The surface that this 71-residue minibinder covers on dynein light chain roadblock consists of a largely nonpolar helix face and the edge of a neighboring β-strand, bordered by polar loops.

Target sequence: MAEVEETLKRLQSQKGVQGIIVVNTEGIPIKSTMDNPTTTQYASLMHSFILKARSTVREIDPQNDLTFLRIRSKKNEIMVAPDKDYFLIVIQNPTE

Starting binder sequence: MTQEEKDQLAYERFLPAFLEWVRAMYANDPDDDPNITVELQARFKSPDEPERVVTIVVKIKSGEVVSHSVN

Predicted structure:
Amino acid sequence: MAEVEETLKRLQSQKGVQGIIVVNTEGIPIKSTMDNPTTTQYASLMHSFILKARSTVREIDPQNDLTFLRIRSKKNEIMVAPDKDYFLIVIQNPTE
Amino acid sequence: MTQEEKDQLAYERFLPAFLEWVRAMYANDPDDDPNITVELQARFKSPDEPERVVTIVVKIKSGEVVSHSVN
């Protein structure tokens, strides 16, 4: 929808954001601000870990639900936020 | 299960998953700094309980994990 597009444009314009990818629960990119090869690479890598993380929290307690992931390194910071039937993936420059 | 046992289980399950992902993500970058620190923060919640946070910091040297820590 247009609201999703406007939100992506706003987030992409923030300082340090390299790209934003929205994937469905199957790991298929639905929206992206990055080129197709990069989108596919990030979606694939992140989807496998997101599924593992969800499984892991549910092994601890079946009522657990994953709410946020952040993976931070010297090269970049990757944030994942589940939103109903989608995952929002934000790739940004590392914060100090 | 006690809270301590729950925390240990969370660490035991998240660490191998995170290490596998880190190797897939970072081990193929030959021009990268041989000393890499990667931090995972995973937040999760169940009904009627406060949100929980697991933080894992992994240090990698030349593609090999040399240390890790957990919150």

The binder's first helix lays F14, F18 and W21 along the target helix, while its first strand pairs with the target backbone between D65 and R72. All structures and binding outcomes here are predicted, not measured. Each trial makes its substitutions in the running best, which is initially the starting binder.

Trial 1, L9M, leaves predicted binding about the same. In the binder's first helix, methionine rests against target I60 just as leucine does, so the two nonpolar side chains appear interchangeable here.

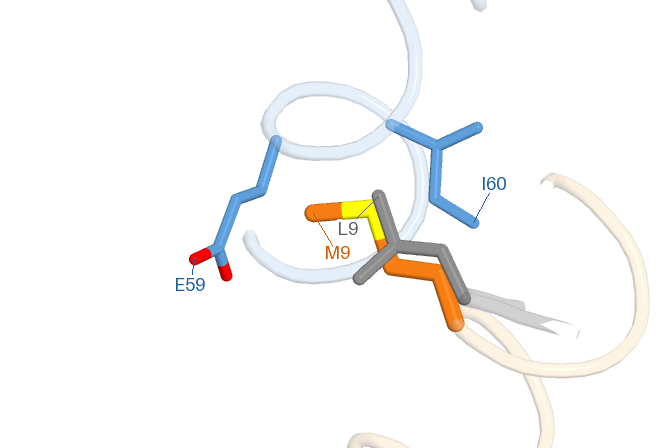
L9M near target E59 and I60, with the old side chain in gray, the new one in orange and target residues in blue. Each close-up shows one of several predicted models, with close polar atoms joined by dashes; the text goes by what most predictions agree on, which may be fewer bonds.

Trial 2, F14D/D32E, comes out level with the running best in the prediction. Binder F14 lies across target A53, T56 and V57; aspartate instead makes a salt bridge with target K52 and a hydrogen bond to T56. In the binder's loop, the longer E32 turns a glancing contact with target K75 into a salt bridge. Polar gains may offset the lost aromatic packing, but the two effects cannot be separated.

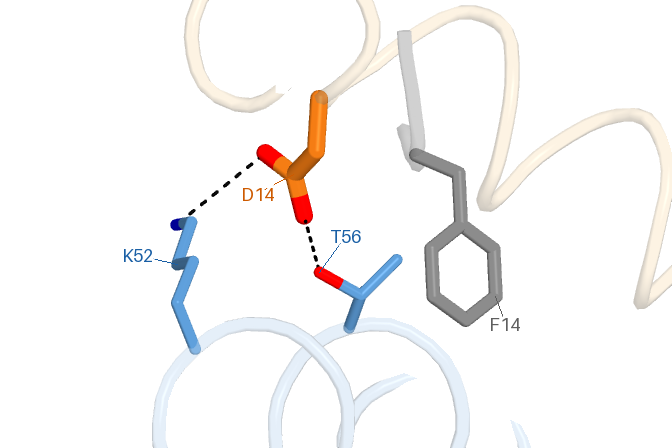
F14D with target K52 and T56, the old binder superimposed on the new pose.

Trial 3, R43Q, is computed to be neutral. Both residues at this strand position lean on target F68 and form backbone hydrogen bonds with T67 and F68. Main-chain pairing does not require arginine's charge, which probably explains the tolerance.

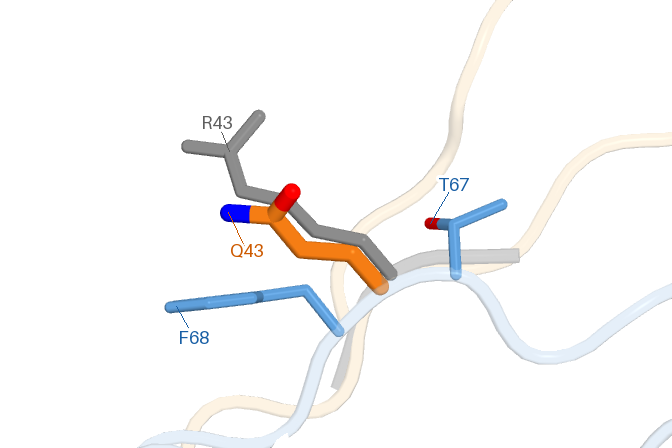
R43Q beside target T67 and F68.

In trial 4, Y26H/K45E has no clear effect on predicted binding. Histidine in the binder helix gives up the hydrogen bond from tyrosine to target S73. On the strand, glutamate keeps the backbone pairing with target D65 and adds contact with T67. The tyrosine's bond seems dispensable, at least in this combination.

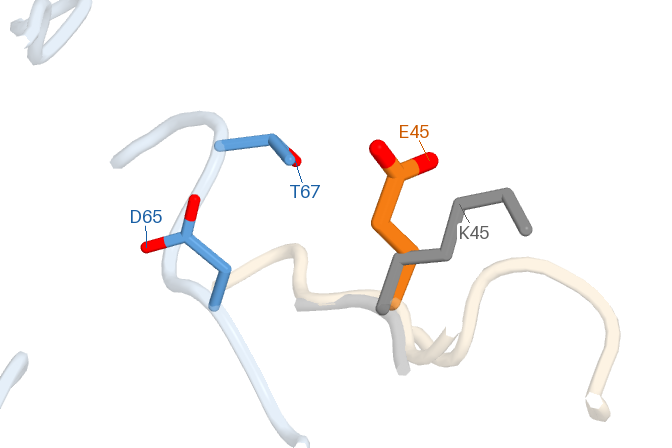
K45E next to target D65 and T67.

Trial 5, D32Q, is about as likely to bind as the running best, by the model. The loop aspartate only grazes target K75, and glutamine finds no lasting partner, so removing this charge presumably costs little.

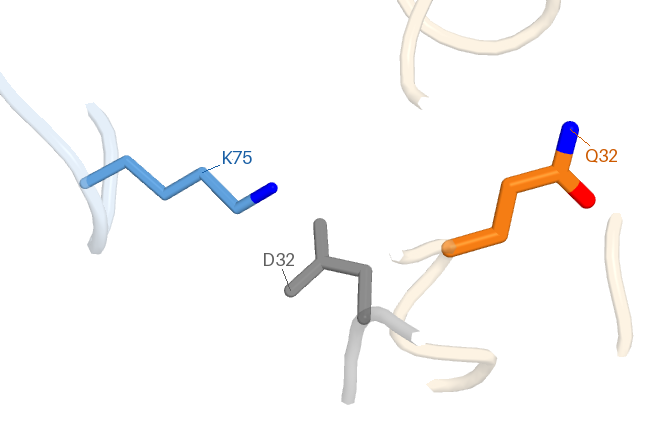
D32Q shown with target K75.

Trial 6, Q41M, is predicted neither to boost nor to diminish binding. Methionine preserves the strand's backbone bond to target R70 and adds packing against target F68 and R70. Reaching these residues with a flexible, nonpolar chain is apparently not enough for a gain.

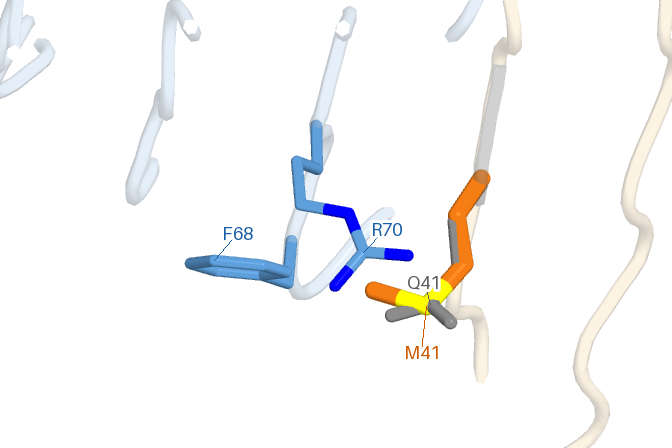
Q41M alongside target F68 and R70.

With E39D/K45R, in trial 7, predicted binding is essentially unchanged. The two strand positions keep their backbone bonds to target R72 and D65, respectively. Aspartate adds a salt bridge with target R70, but surface ion pairs compete with water, which may be why no benefit appears.

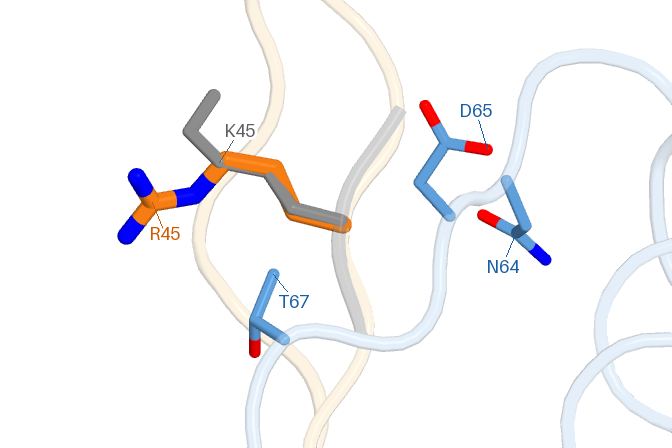
K45R near target N64, D65 and T67.

Trial 8, F44Q, is predicted to diminish binding. Phenylalanine reaches from the binder strand to target V57 and N64. Glutamine stays against N64 and hydrogen-bonds to target D61, but leaves V57. The binder shifts, and its F14, F18 and W21 lose touch with target V57, I71 and I78, respectively. The ring probably helps seat the whole binder in a way that a polar amide cannot, and F44 is retained.

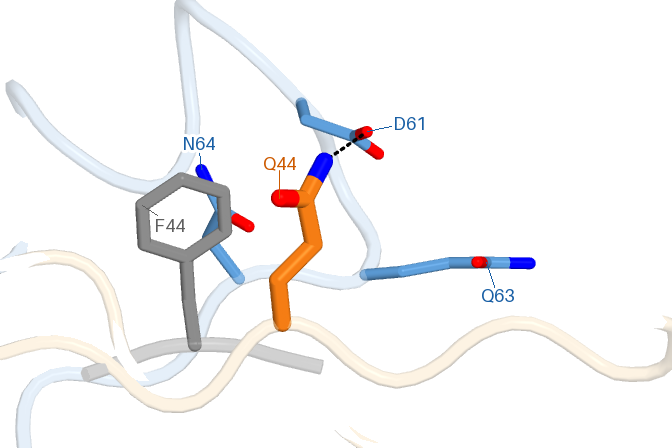
F44Q with target D61, Q63 and N64, the old binder overlaid on the new pose.

Trial 9, E39R, ties with the running best in the prediction. The backbone bond to target R72 survives the charge reversal, even with target arginines nearby. This suggests that the strand position contributes mainly through its main chain.

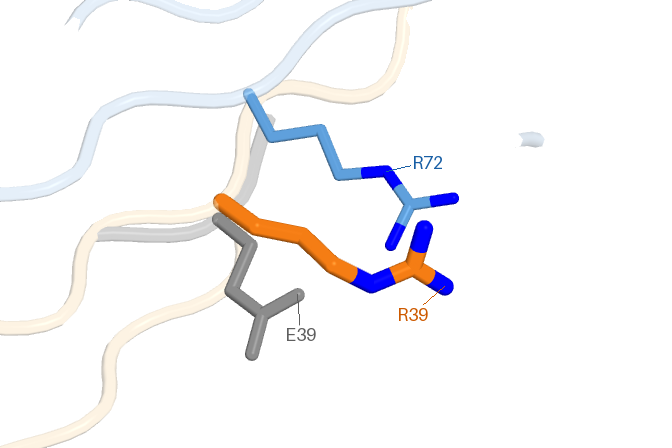
E39R beside target R72.

In trial 10, D33A/L40R makes predicted binding far weaker. Alanine removes the loop's salt bridge with target K74. On the strand, leucine's contact with target F49 gives way to an arginine that merely brushes target L66 and F68. The binder moves, and its F14 slips from target T56 and V57 toward F49. A charge forced into a nonpolar site is a plausible cause, although neither substitution is tested alone. Both are discarded.

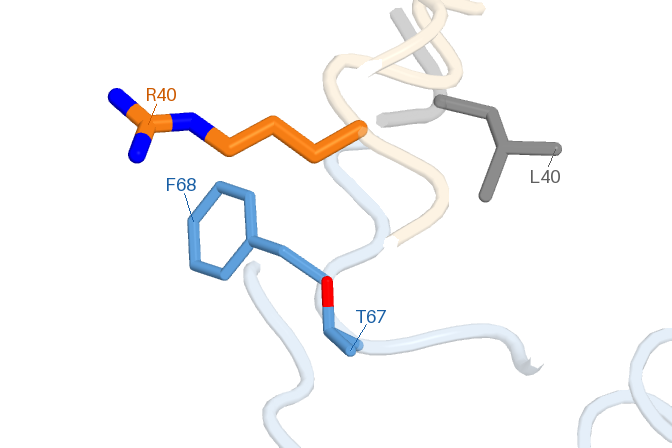
L40R with target T67 and F68, the old binder superimposed on the new pose.

Trial 11, R13K, makes no appreciable difference to computed binding. From the binder helix, lysine reproduces arginine's contact with target T56 and its salt bridge with E59, as might be expected of another long, positive side chain.

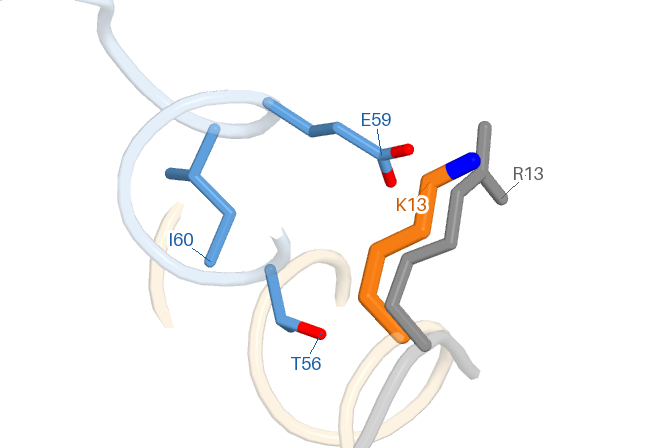
R13K near target T56, E59 and I60.

Trial 12, A24G/Y26Q, comes out even in the prediction. Glycine loses alanine's faint touch on target L45, and glutamine does not replace the tyrosine's hydrogen bond to target S73. As in trial 4, a salt bridge appears between binder E20 and target K52, so small adjustments along the helix may absorb the losses.

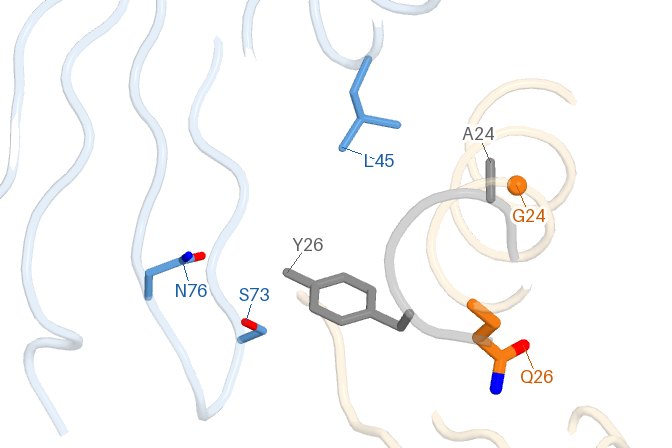
Y26Q and A24G with target L45, S73 and N76.

Trial 13, L9F, is computed to be neither favorable nor unfavorable. The ring keeps leucine's contact with target I60 and extends to E59. Extra bulk fits at this helix position, but seems to bury little of value.

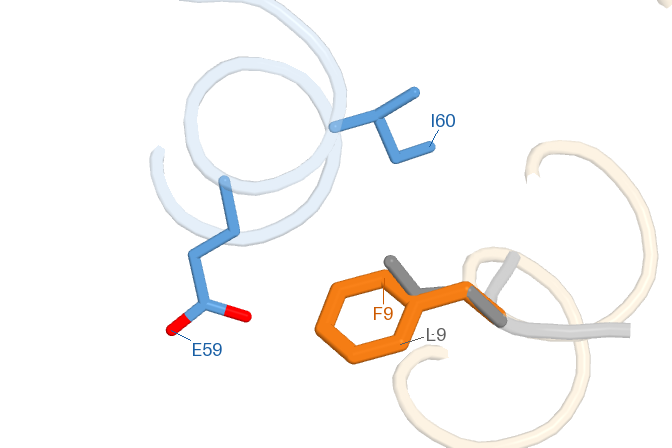
L9F next to target E59 and I60.

In trial 14, L9H/K45Q holds predicted binding steady. Histidine meets target I60, as leucine, methionine and phenylalanine do. Glutamine maintains the strand pairing with target D65 and adds a backbone hydrogen bond to N64. Neither position appears selective among the side chains tried.

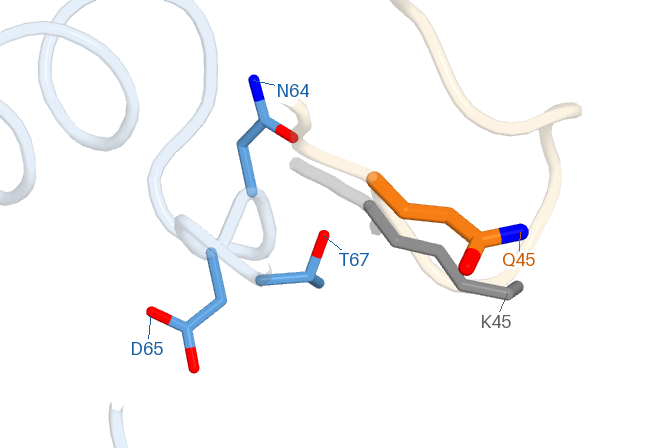
K45Q alongside target N64, D65 and T67.

Trial 15, R13Q/E39D, is no more or less likely to bind, by the model. Glutamine remains against target T56 but forfeits the salt bridge with E59, while aspartate pairs with target R70 and R72. The changes may cancel, or these ion pairs may simply contribute little.

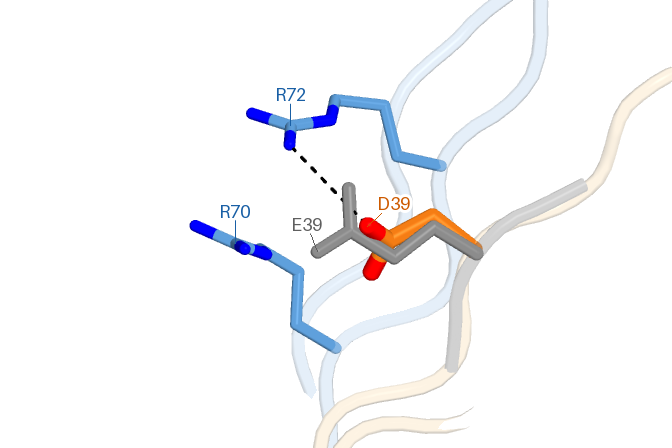
E39D shown with target R70 and R72.

Trial 16, S67E, leaves predicted binding where it was. This position is in the binder's third strand, where neither serine nor glutamate makes sustained contact with the target. The starting design is still the running best.

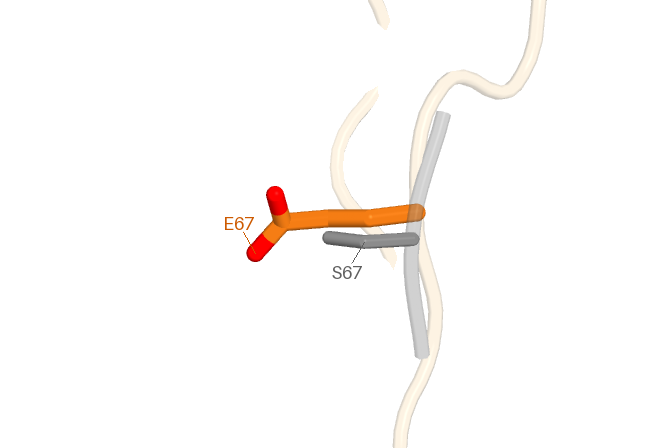
S67E, with no target residue near enough to be drawn.

Trial 17, M25F/D48G, is predicted to boost binding. Methionine in the binder helix touches target Y42, whereas phenylalanine spans Y42, L45 and I78. Binder loop position 48 has no steady target contact as either residue. Elsewhere, binder E20 and D31 gain salt bridges with target K52 and K75, while binder D33 loses its bridge to K74. Fuller coverage of a nonpolar patch is the likeliest explanation, though glycine could also help by easing the loop's conformation. Both substitutions enter the running best.

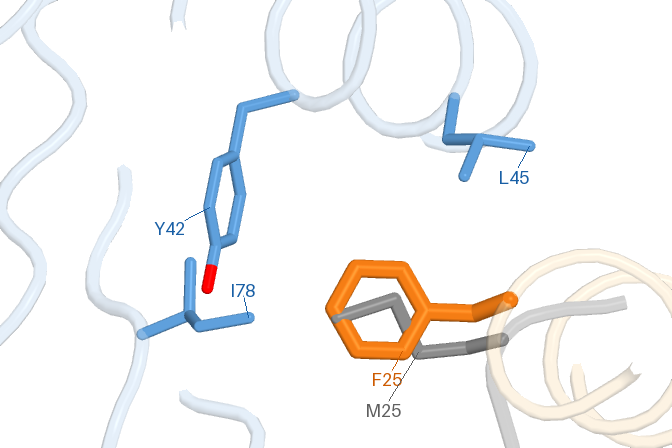
M25F with target Y42, L45 and I78.

Trial 18, Q41Y, comes out ahead of the M25F/D48G design in the prediction. Tyrosine keeps glutamine's backbone bond to target R70 and also lies against F68 and R70. Binder A17 gains contact with target F49, although binder W21 and E51 lose hydrogen bonds to target L45 and T67. Methionine reaches F68 and R70 without benefit in trial 6, so a flat ring may better suit their aromatic and guanidinium groups, with the caveat that the two trials start from different designs. Q41Y is kept.

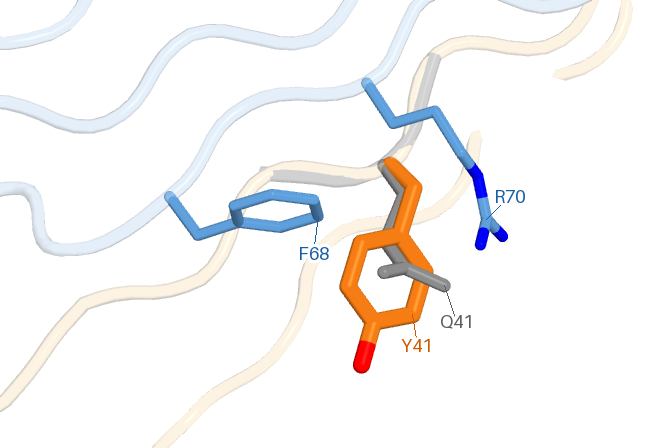
Q41Y beside target F68 and R70.

The best design overall carries M25F/Q41Y/D48G. Its predicted binding is far stronger than that of the starting binder, and its interface is modelled with confidence.

Final binder sequence: MTQEEKDQLAYERFLPAFLEWVRAFYANDPDDDPNITVELYARFKSPGEPERVVTIVVKIKSGEVVSHSVN

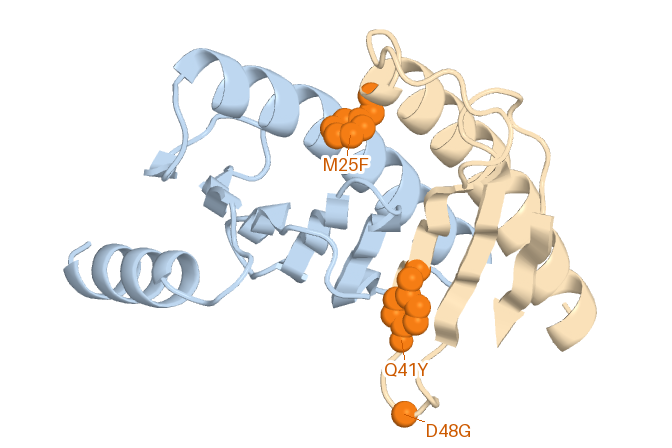
The whole final complex, with the target in pale blue, the binder in pale orange and side chains that differ from the start as orange spheres.

Against this target, the predictions favor a binder that combines strand pairing with broad nonpolar coverage. Binder positions 39, 41, 43 and 45 supply backbone hydrogen bonds to the target strand. Of these, 39, 43 and 45 accept the polar and charged alternatives tried, while 41 does best with tyrosine against target F68 and R70. In the binder helix, F18 and W21, neither of which is varied, cover target F49 and I71. Phenylalanine at binder position 25, tested only together with G48, extends that coverage to target Y42, L45 and I78.

The predictions also favor keeping binder L40 and F44 nonpolar, facing target F49 and V57. Polar or charged replacements there are the ones to avoid, on direct evidence for F44Q and on paired evidence for L40R. Not every ring is required, since aspartate is tolerated at binder position 14 alongside D32E. Binder positions 9, 13, 26 and 32 are permissive in the combinations tried, and adding or rearranging salt bridges alone brings no predicted gain.